Researcher: A tryptophan on one strand of our target, tomato intracellular ribonuclease LX, lies against the framework of a nanobody binder.

The target sequence is: SQDFDFFYFVQQWPASYCDTRRSCCYPTTGKPDEDFSIHGLWPNYKDGKWPQNCDRESSLDESEFSDLISTMEKNWPSLACPSSDGLKFWSHEWLKHGTCSALNQHAYFQTALDFKTKSNLLQNLNNAGIKPRNGDYYGVESIKKAIEKGVGHTPFIECNVDSQGNHQLYQVYLCVDSSASKFIDCPIFPHGGKCGSKIEFPSFSTNDDHDEF

The starting binder is: DVQLVESGGGLVQPGGSLRLSCVASGFTFSSYYMGWVRQAPGKGLEWVSDISSGGSTGYADSVKGRFAISRDNAKNTLYLQMNRLKPEDTAVYYCAKEYDSSGWYYPDAFDIAGQGTQVTVSS

In silico complex, binder last:
Amino acid sequence: SQDFDFFYFVQQWPASYCDTRRSCCYPTTGKPDEDFSIHGLWPNYKDGKWPQNCDRESSLDESEFSDLISTMEKNWPSLACPSSDGLKFWSHEWLKHGTCSALNQHAYFQTALDFKTKSNLLQNLNNAGIKPRNGDYYGVESIKKAIEKGVGHTPFIECNVDSQGNHQLYQVYLCVDSSASKFIDCPIFPHGGKCGSKIEFPSFSTNDDHDEF
Amino acid sequence: DVQLVESGGGLVQPGGSLRLSCVASGFTFSSYYMGWVRQAPGKGLEWVSDISSGGSTGYADSVKGRFAISRDNAKNTLYLQMNRLKPEDTAVYYCAKEYDSSGWYYPDAFDIAGQGTQVTVSS
Repeated sequence: SQDFDFFYFVQQWPASYCDTRRSCCYPTTGKPDEDFSIHGLWPNYKDGKWPQNCDRESSLDESEFSDLISTMEKNWPSLACPSSDGLKFWSHEWLKHGTCSALNQHAYFQTALDFKTKSNLLQNLNNAGIKPRNGDYYGVESIKKAIEKGVGHTPFIECNVDSQGNHQLYQVYLCVDSSASKFIDCPIFPHGGKCGSKIEFPSFSTNDDHDEF
Repeated sequence: DVQLVESGGGLVQPGGSLRLSCVASGFTFSSYYMGWVRQAPGKGLEWVSDISSGGSTGYADSVKGRFAISRDNAKNTLYLQMNRLKPEDTAVYYCAKEYDSSGWYYPDAFDIAGQGTQVTVSS
């Protein structure tokens, strides 16, 4: 078995991925829903070190998780360019992180999908009046408290910067115990990705706006 | 294919210096953050330093003031100057390339692709 201490479970906000100078490409399945999407489930040590690539020969095998693919296309889309079906992104996450998780491929992807559902991030934010809306700013501490109220554990909030220079909500980190069974308090928080005291939560609606703000 | 070829490691006494190099190919080097990670025997990977495409640098507390990261975009080469080396710096050092995320920094944001270069600090 793998000897790691916990997972980071990381979700990202597609609008914040896409509105930077780098931009993005929608997956071949189309524009993602206005919701958080999974980035990854990452084994870590509590001293701030990490394992990776624990079995370089364990290539992604679609037949092991074929029943999950449709759900993963919705909840785990790739926004990298050029547009693709997500298999390259899932292969990267499996080879780098999943092989260190002590889970097989099906369990690894299923577990991340289950934790996205359990975290219920968008609804937890909405319950606190925090909604995606261009031009509105929210306190970072209010975002943390809204998520903590719903999940029971304090998240780490990573921000990025849009093409206009505004800080915005980008990724949310929650911690999961090493058996992948439940959320826990994070033993250590990541460094970097600093937010100001107030940040944007940009819209990502199905009625696309062009790059004008 | 992304290729990262590390060199410059070796055996040094405590207090000594080494300069590591990493030659990159297979991507537009000047567009990506680059970094150094290291792995001591039997331990996990540890972030050492990174440098943005524009030259802004970051360092782990354990090396701050002793190590200096730099890049030469014309030569597709990343460097790590290591001064006042300690036995605790003994590790394989890997050059790492920013993954295609638009994010700034988070754990495991960098991919390694090379075999690394061994640094051994002992008397």

Numbering runs sequentially along each chain, with no antibody scheme. How do the two meet?

Modeller: None of these binders has been made or assayed, so every structure and binding effect is a prediction. Binder Val37, Leu45 and Trp47 gather around that tryptophan, target Trp50. In the binder's long CDR3 loop, Glu98 and Asp111 form salt bridges with target Arg22 and Lys96, respectively. Each step is compared with the reference, the best design so far.

Researcher: What does p.Tyr33Ala + p.Glu98Gly do?

Modeller: It is computed to be unfavorable. Binder position 33 has no stable contact either way, but glycine lacks the carboxylate that pairs with target Arg22. The binder shifts and loses contacts with target His92. The missing salt bridge is a plausible cause, though neither swap is isolated.

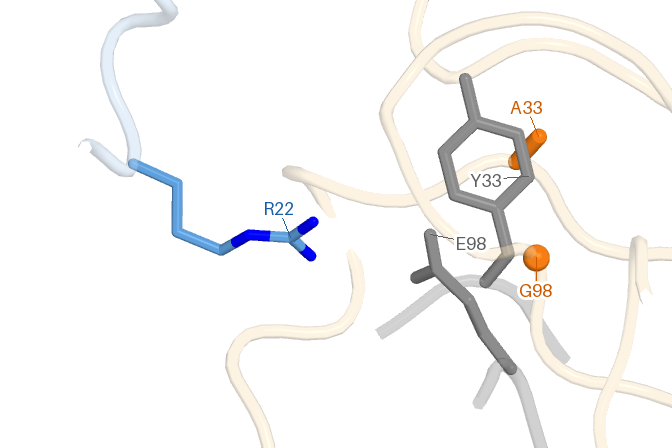
The swaps p.Glu98Gly + p.Tyr33Ala with target Arg22; close-ups show old side chains in gray, new ones in orange and target residues in blue. Dashes in these pictures mark polar contacts in a single prediction; the text counts only contacts that most of the models share.

Researcher: And p.Tyr33Ala + p.Tyr99Phe?

Modeller: That gives a slight predicted loss. Without the hydroxyl, binder residue 99 still rests against target His92 and also reaches Phe89, while binder Ala33 makes no lasting contact. These contacts don't explain the decline.

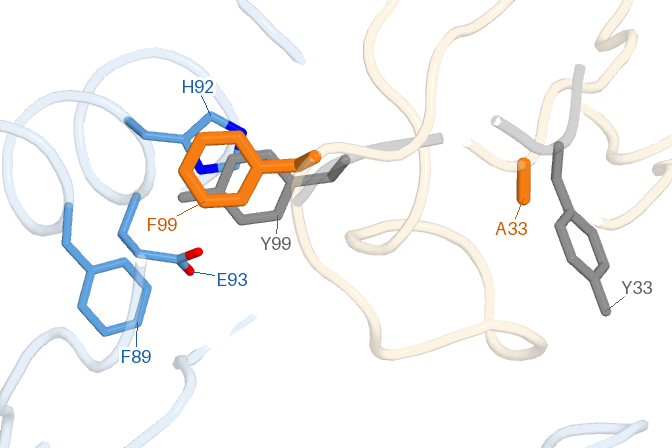
The swaps p.Tyr99Phe + p.Tyr33Ala with target Phe89, His92 and Glu93.

Researcher: What about p.Tyr33Ala + p.Ser102Pro?

Modeller: The predicted loss is large. Binder Ser102 only grazes target Tyr17, Arg22 and Tyr170, yet after the swaps the binder cannot be placed reliably. Proline restricts the backbone and removes an amide hydrogen, so it may distort CDR3, although it isn't tried alone.

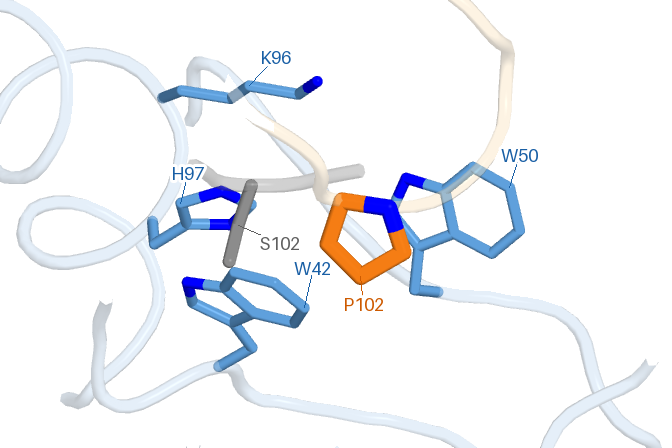
The swap p.Ser102Pro, with the old binder overlaid on the new pose, and target Trp42, Trp50, Lys96 and His97.

Researcher: How does p.Ala109Tyr + p.Asp111His fare?

Modeller: This pair is computed to be unfavorable. Where alanine merely brushes target Lys96, binder Tyr109 lies against target Trp42, Trp50 and His97 and hydrogen-bonds to Asn44. But binder His111 loses the aspartate's links to target His92 and Lys96, the pose moves, and backbone bonds to that lysine disappear. The added aromatic contact apparently cannot compensate.

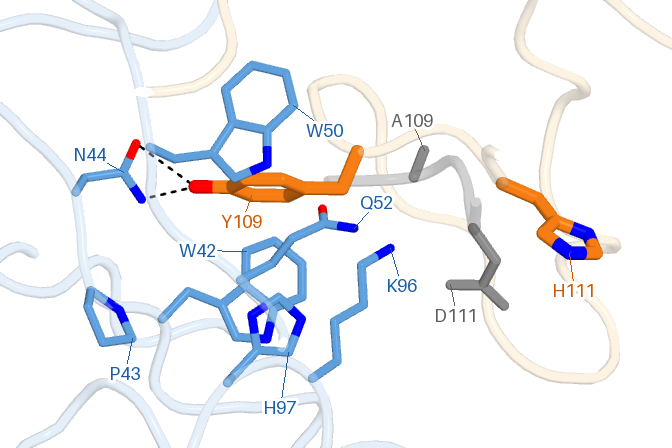
The swaps p.Ala109Tyr + p.Asp111His with target Trp42, Asn44, Trp50, Lys96 and His97.

Researcher: What comes of p.Tyr33Ala + p.Asp50Tyr?

Modeller: A slight predicted gain, and both swaps enter the reference. Neither binder position holds a stable contact before or after, so the interface offers no explanation.

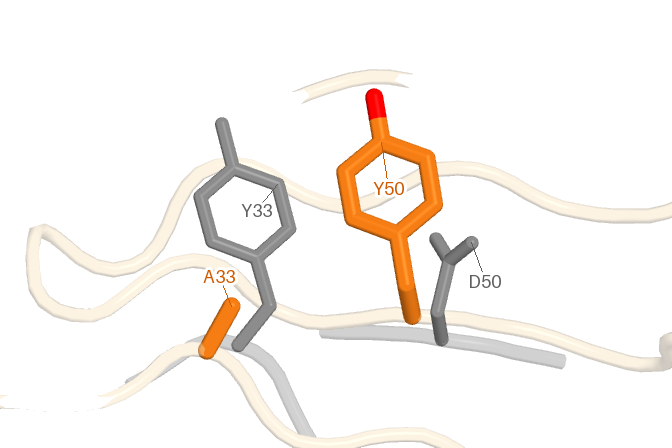
The swaps p.Tyr33Ala + p.Asp50Tyr, with no target residue near enough to draw.

Researcher: And p.Tyr106Thr?

Modeller: It is computed to be favorable and is carried forward. The binder's tyrosine presses on target Trp42 and Tyr173, whereas threonine only skims them and Trp50. Hydrogen bonds appear elsewhere: binder Asp100 to target His39, the binder's Gly103 backbone to target Glu158, and binder Tyr105 to the target's Gly192 backbone. The smaller side chain may let the surrounding loop settle more closely.

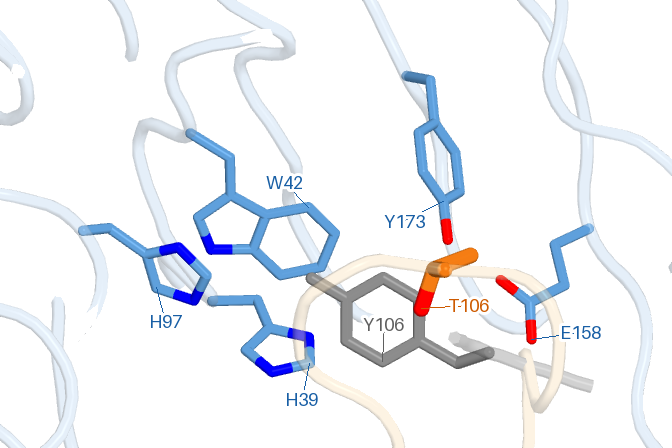
The swap p.Tyr106Thr with target His39, Trp42, Glu158 and Tyr173.

Researcher: What happens with p.Ser31Glu + p.Gly103Ser?

Modeller: Predicted binding is about the same, so the reference stays. Binder Ser103 hydrogen-bonds to target Glu158 and Gln171, replacing glycine's backbone bond to Glu158. Binder residue 31, previously unengaged, gains a backbone hydrogen bond with target Arg22, while binder Asp111 stops packing against target His92. Extra polar contacts may just repay the cost of shedding water.

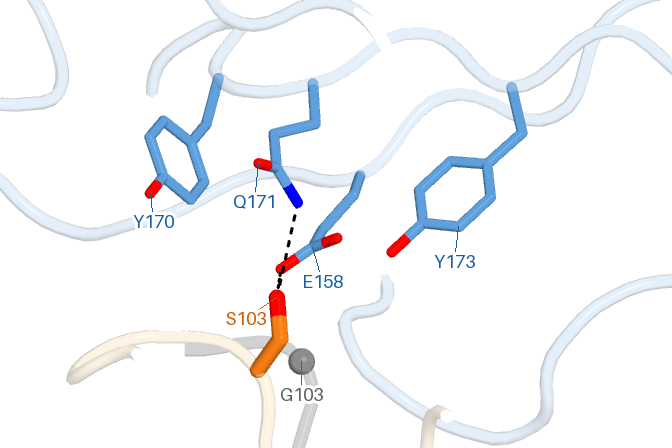
The swap p.Gly103Ser with target Glu158, Tyr170, Gln171 and Tyr173.

Researcher: How about p.Tyr50Asp + p.Ser53Glu + p.Thr106Tyr?

Modeller: This step brings a large predicted loss. Binder positions 50 and 53 remain without stable contacts, and the restored Tyr106 leans on target Trp50. The binder shifts, giving up its hydrogen bonds to target His39 and Glu158. That fits the idea that bulk at 106 disturbs the loop, though the added acids may contribute.

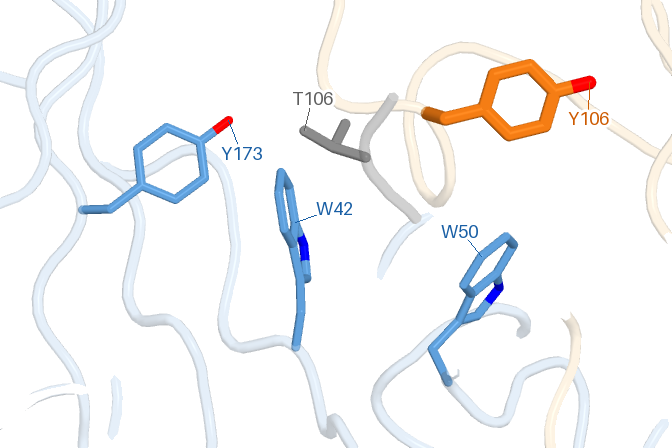
The swap p.Thr106Tyr with target Trp42, Trp50 and Tyr173.

Researcher: What does p.Asp100Tyr + p.Trp104Tyr + p.Tyr105Trp give?

Modeller: It is computed to be roughly neutral and isn't kept. Binder Tyr100 still touches target His39 but drops the aspartate's hydrogen bonds to His39 and Tyr170. Binder Tyr104, unlike the tryptophan, engages target Phe156, Glu158, Gly192 and Gly193. Binder Trp105 concentrates on target His191, where tyrosine spans Pro190 to Gly193. The trades seem to cancel.

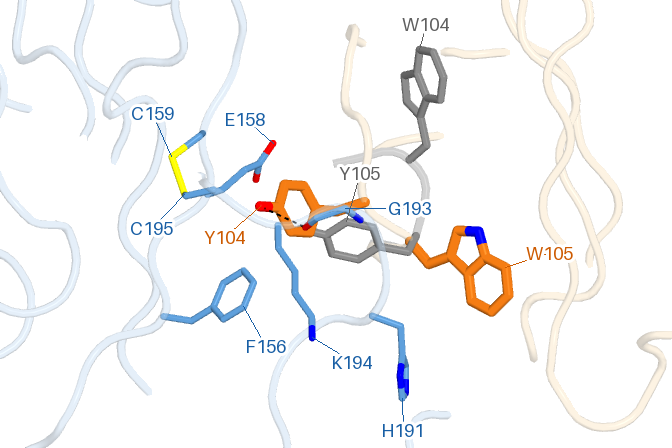
The swaps p.Tyr105Trp + p.Trp104Tyr with target Phe156, Glu158, His191 and Gly193.

Researcher: And p.Tyr50Asp + p.Ser101Thr + p.Thr106Tyr?

Modeller: The result is a predicted loss. Binder position 50 stays unengaged, and 101 makes only glancing contact either way. Binder Tyr106 again meets target Trp50, and the hydrogen bonds from binder Asp100 to target His39 and binder Gly103 to target Glu158 again vanish, although binder Trp104 picks up Glu158. Tyr106 is the likely culprit, since replacing it alone is computed to help.

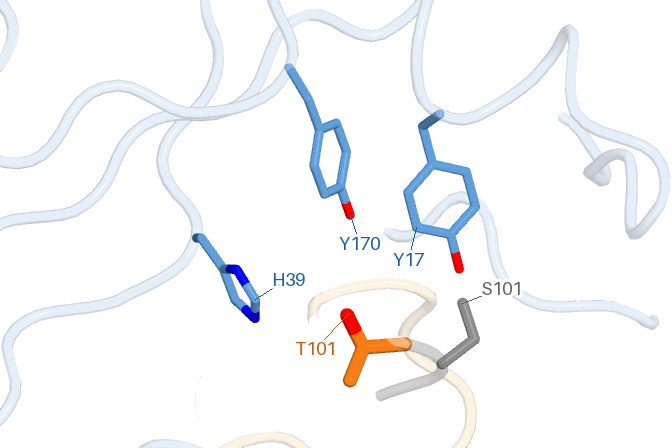
The swap p.Ser101Thr, with the old binder overlaid on the new pose, and target Tyr17, His39 and Tyr170.

Researcher: What about p.Lys64Glu + p.Asp100Tyr + p.Ser101Gly + p.Gly103Ser + p.Tyr105Trp?

Modeller: The set is computed to be slightly favorable and joins the reference. Binder Tyr100 exchanges the aspartate's hydrogen bonds for packing against target Tyr17, His39, Ala80 and Phe89, a largely aromatic patch suited to a ring. Binder Ser103 hydrogen-bonds to target Glu158. Binder Trp105 covers target Glu158, Pro190, Gly192 and Gly193, without tyrosine's hydrogen bonds. Binder positions 64 and 101 still make little or no contact. No single swap can take the credit.

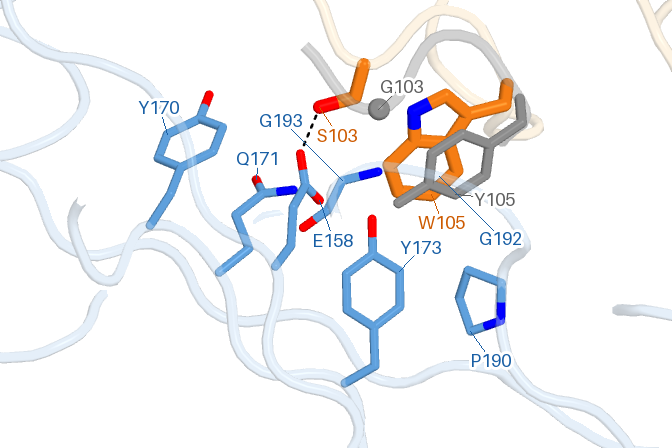
The swaps p.Tyr105Trp + p.Gly103Ser with target Glu158, Pro190, Gly192 and Gly193.

Researcher: How does p.Phe110Gln fare?

Modeller: It produces a large predicted loss. The backbone bond from binder residue 110 to target Lys96 survives, but binder Asp111 loses its salt bridge to that lysine and its hydrogen bond to target His92. Binder Tyr100 also leaves target Tyr17. New contacts form elsewhere, yet the phenyl ring may be needed to brace the base of the loop.

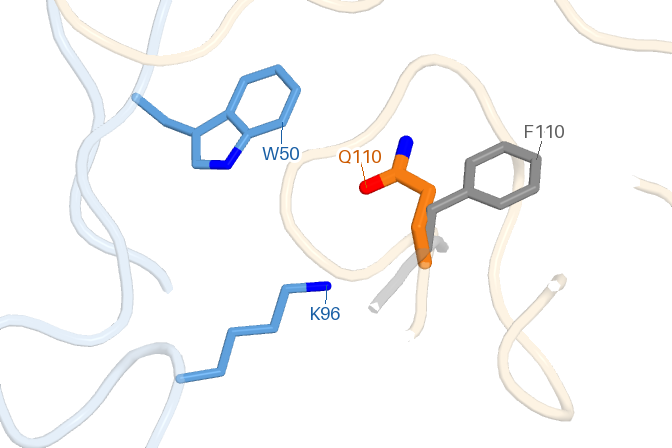
The swap p.Phe110Gln with target Trp50 and Lys96.

Researcher: What comes of p.Ser31Glu + p.Ser103Gly + p.Trp104Tyr?

Modeller: Essentially no predicted change, so the reference stands. Binder Gly103 loses serine's hydrogen bond to target Glu158, which binder Tyr104 scarcely reaches. Binder Glu31 gains a backbone bond with target Arg22, and binder Asp108 trades its backbone bond to target Lys96 for a salt bridge. The serine's bond looks dispensable in this combination.

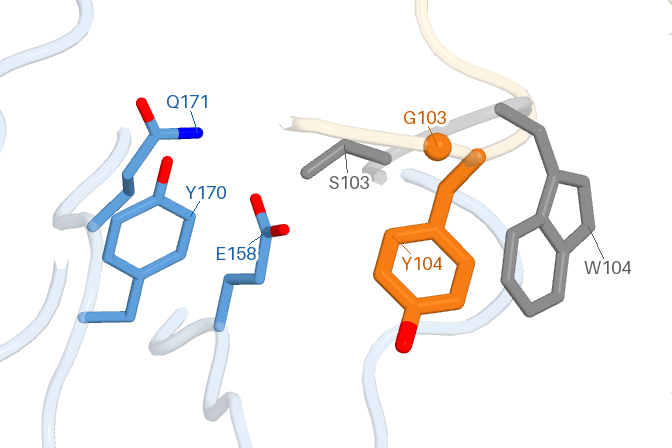
The swaps p.Trp104Tyr + p.Ser103Gly with target Glu158, Tyr170 and Gln171.

Researcher: And p.Ser31Trp + p.Asp108Asn + p.Asp111Ser?

Modeller: That is computed to be strongly unfavorable. Binder residue 31 only brushes target Arg22 either way. Binder Asn108 removes a negative charge near target Glu93, but forfeits hydrogen bonds to target His39 and His97. Binder Ser111 keeps only faint contact with target His92 and Lys96, and binder Trp47 comes off target Trp50. Losing the carboxylates probably matters most, though their shares cannot be separated.

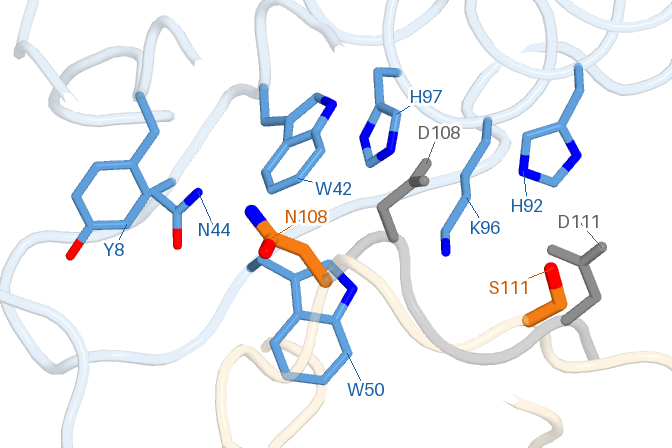
The swaps p.Asp108Asn + p.Asp111Ser with target Trp42, Trp50, His92, Lys96 and His97.

Researcher: Which design is best overall?

Modeller: The one carrying p.Tyr33Ala + p.Asp50Tyr + p.Lys64Glu + p.Asp100Tyr + p.Ser101Gly + p.Gly103Ser + p.Tyr105Trp + p.Tyr106Thr. It shows a large predicted gain over the start, with a confidently modelled interface.

Its sequence is: DVQLVESGGGLVQPGGSLRLSCVASGFTFSSYAMGWVRQAPGKGLEWVSYISSGGSTGYADSVEGRFAISRDNAKNTLYLQMNRLKPEDTAVYYCAKEYYGSSWWTPDAFDIAGQGTQVTVSS

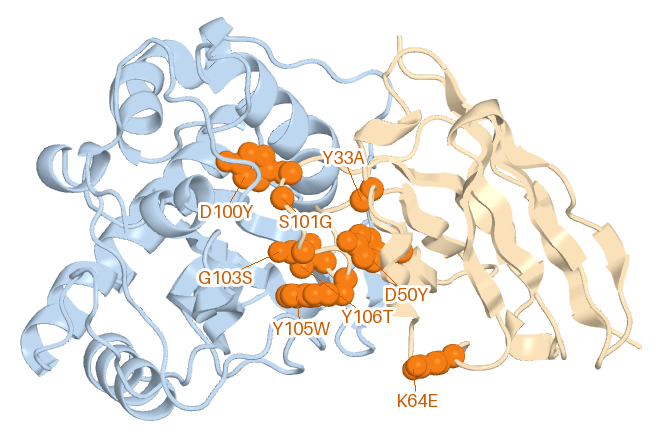
The whole final complex, with the target pale blue, the binder pale orange and side chains that differ from the start as orange spheres.

Researcher: What does this target want from a binder?

Modeller: The predictions favor a binder with hydrophobic Leu45 and Trp47 against target Trp50, and with well-placed acids in CDR3: Glu98 facing target Arg22, Asp108 facing target His39 and His97, and Asp111 facing target His92 and Lys96. They also favor phenylalanine over glutamine at binder position 110, and compact threonine over tyrosine at 106, the preferences that single swaps establish. Aromatic rings fit at binder positions 99, 100 and 105, though aspartate also serves at 100, and either glycine or serine suits 103. The predictions argue against proline at binder position 102, against stripping the acids from 98, 108 or 111, and against adding contact at the expense of the bonds around target Lys96.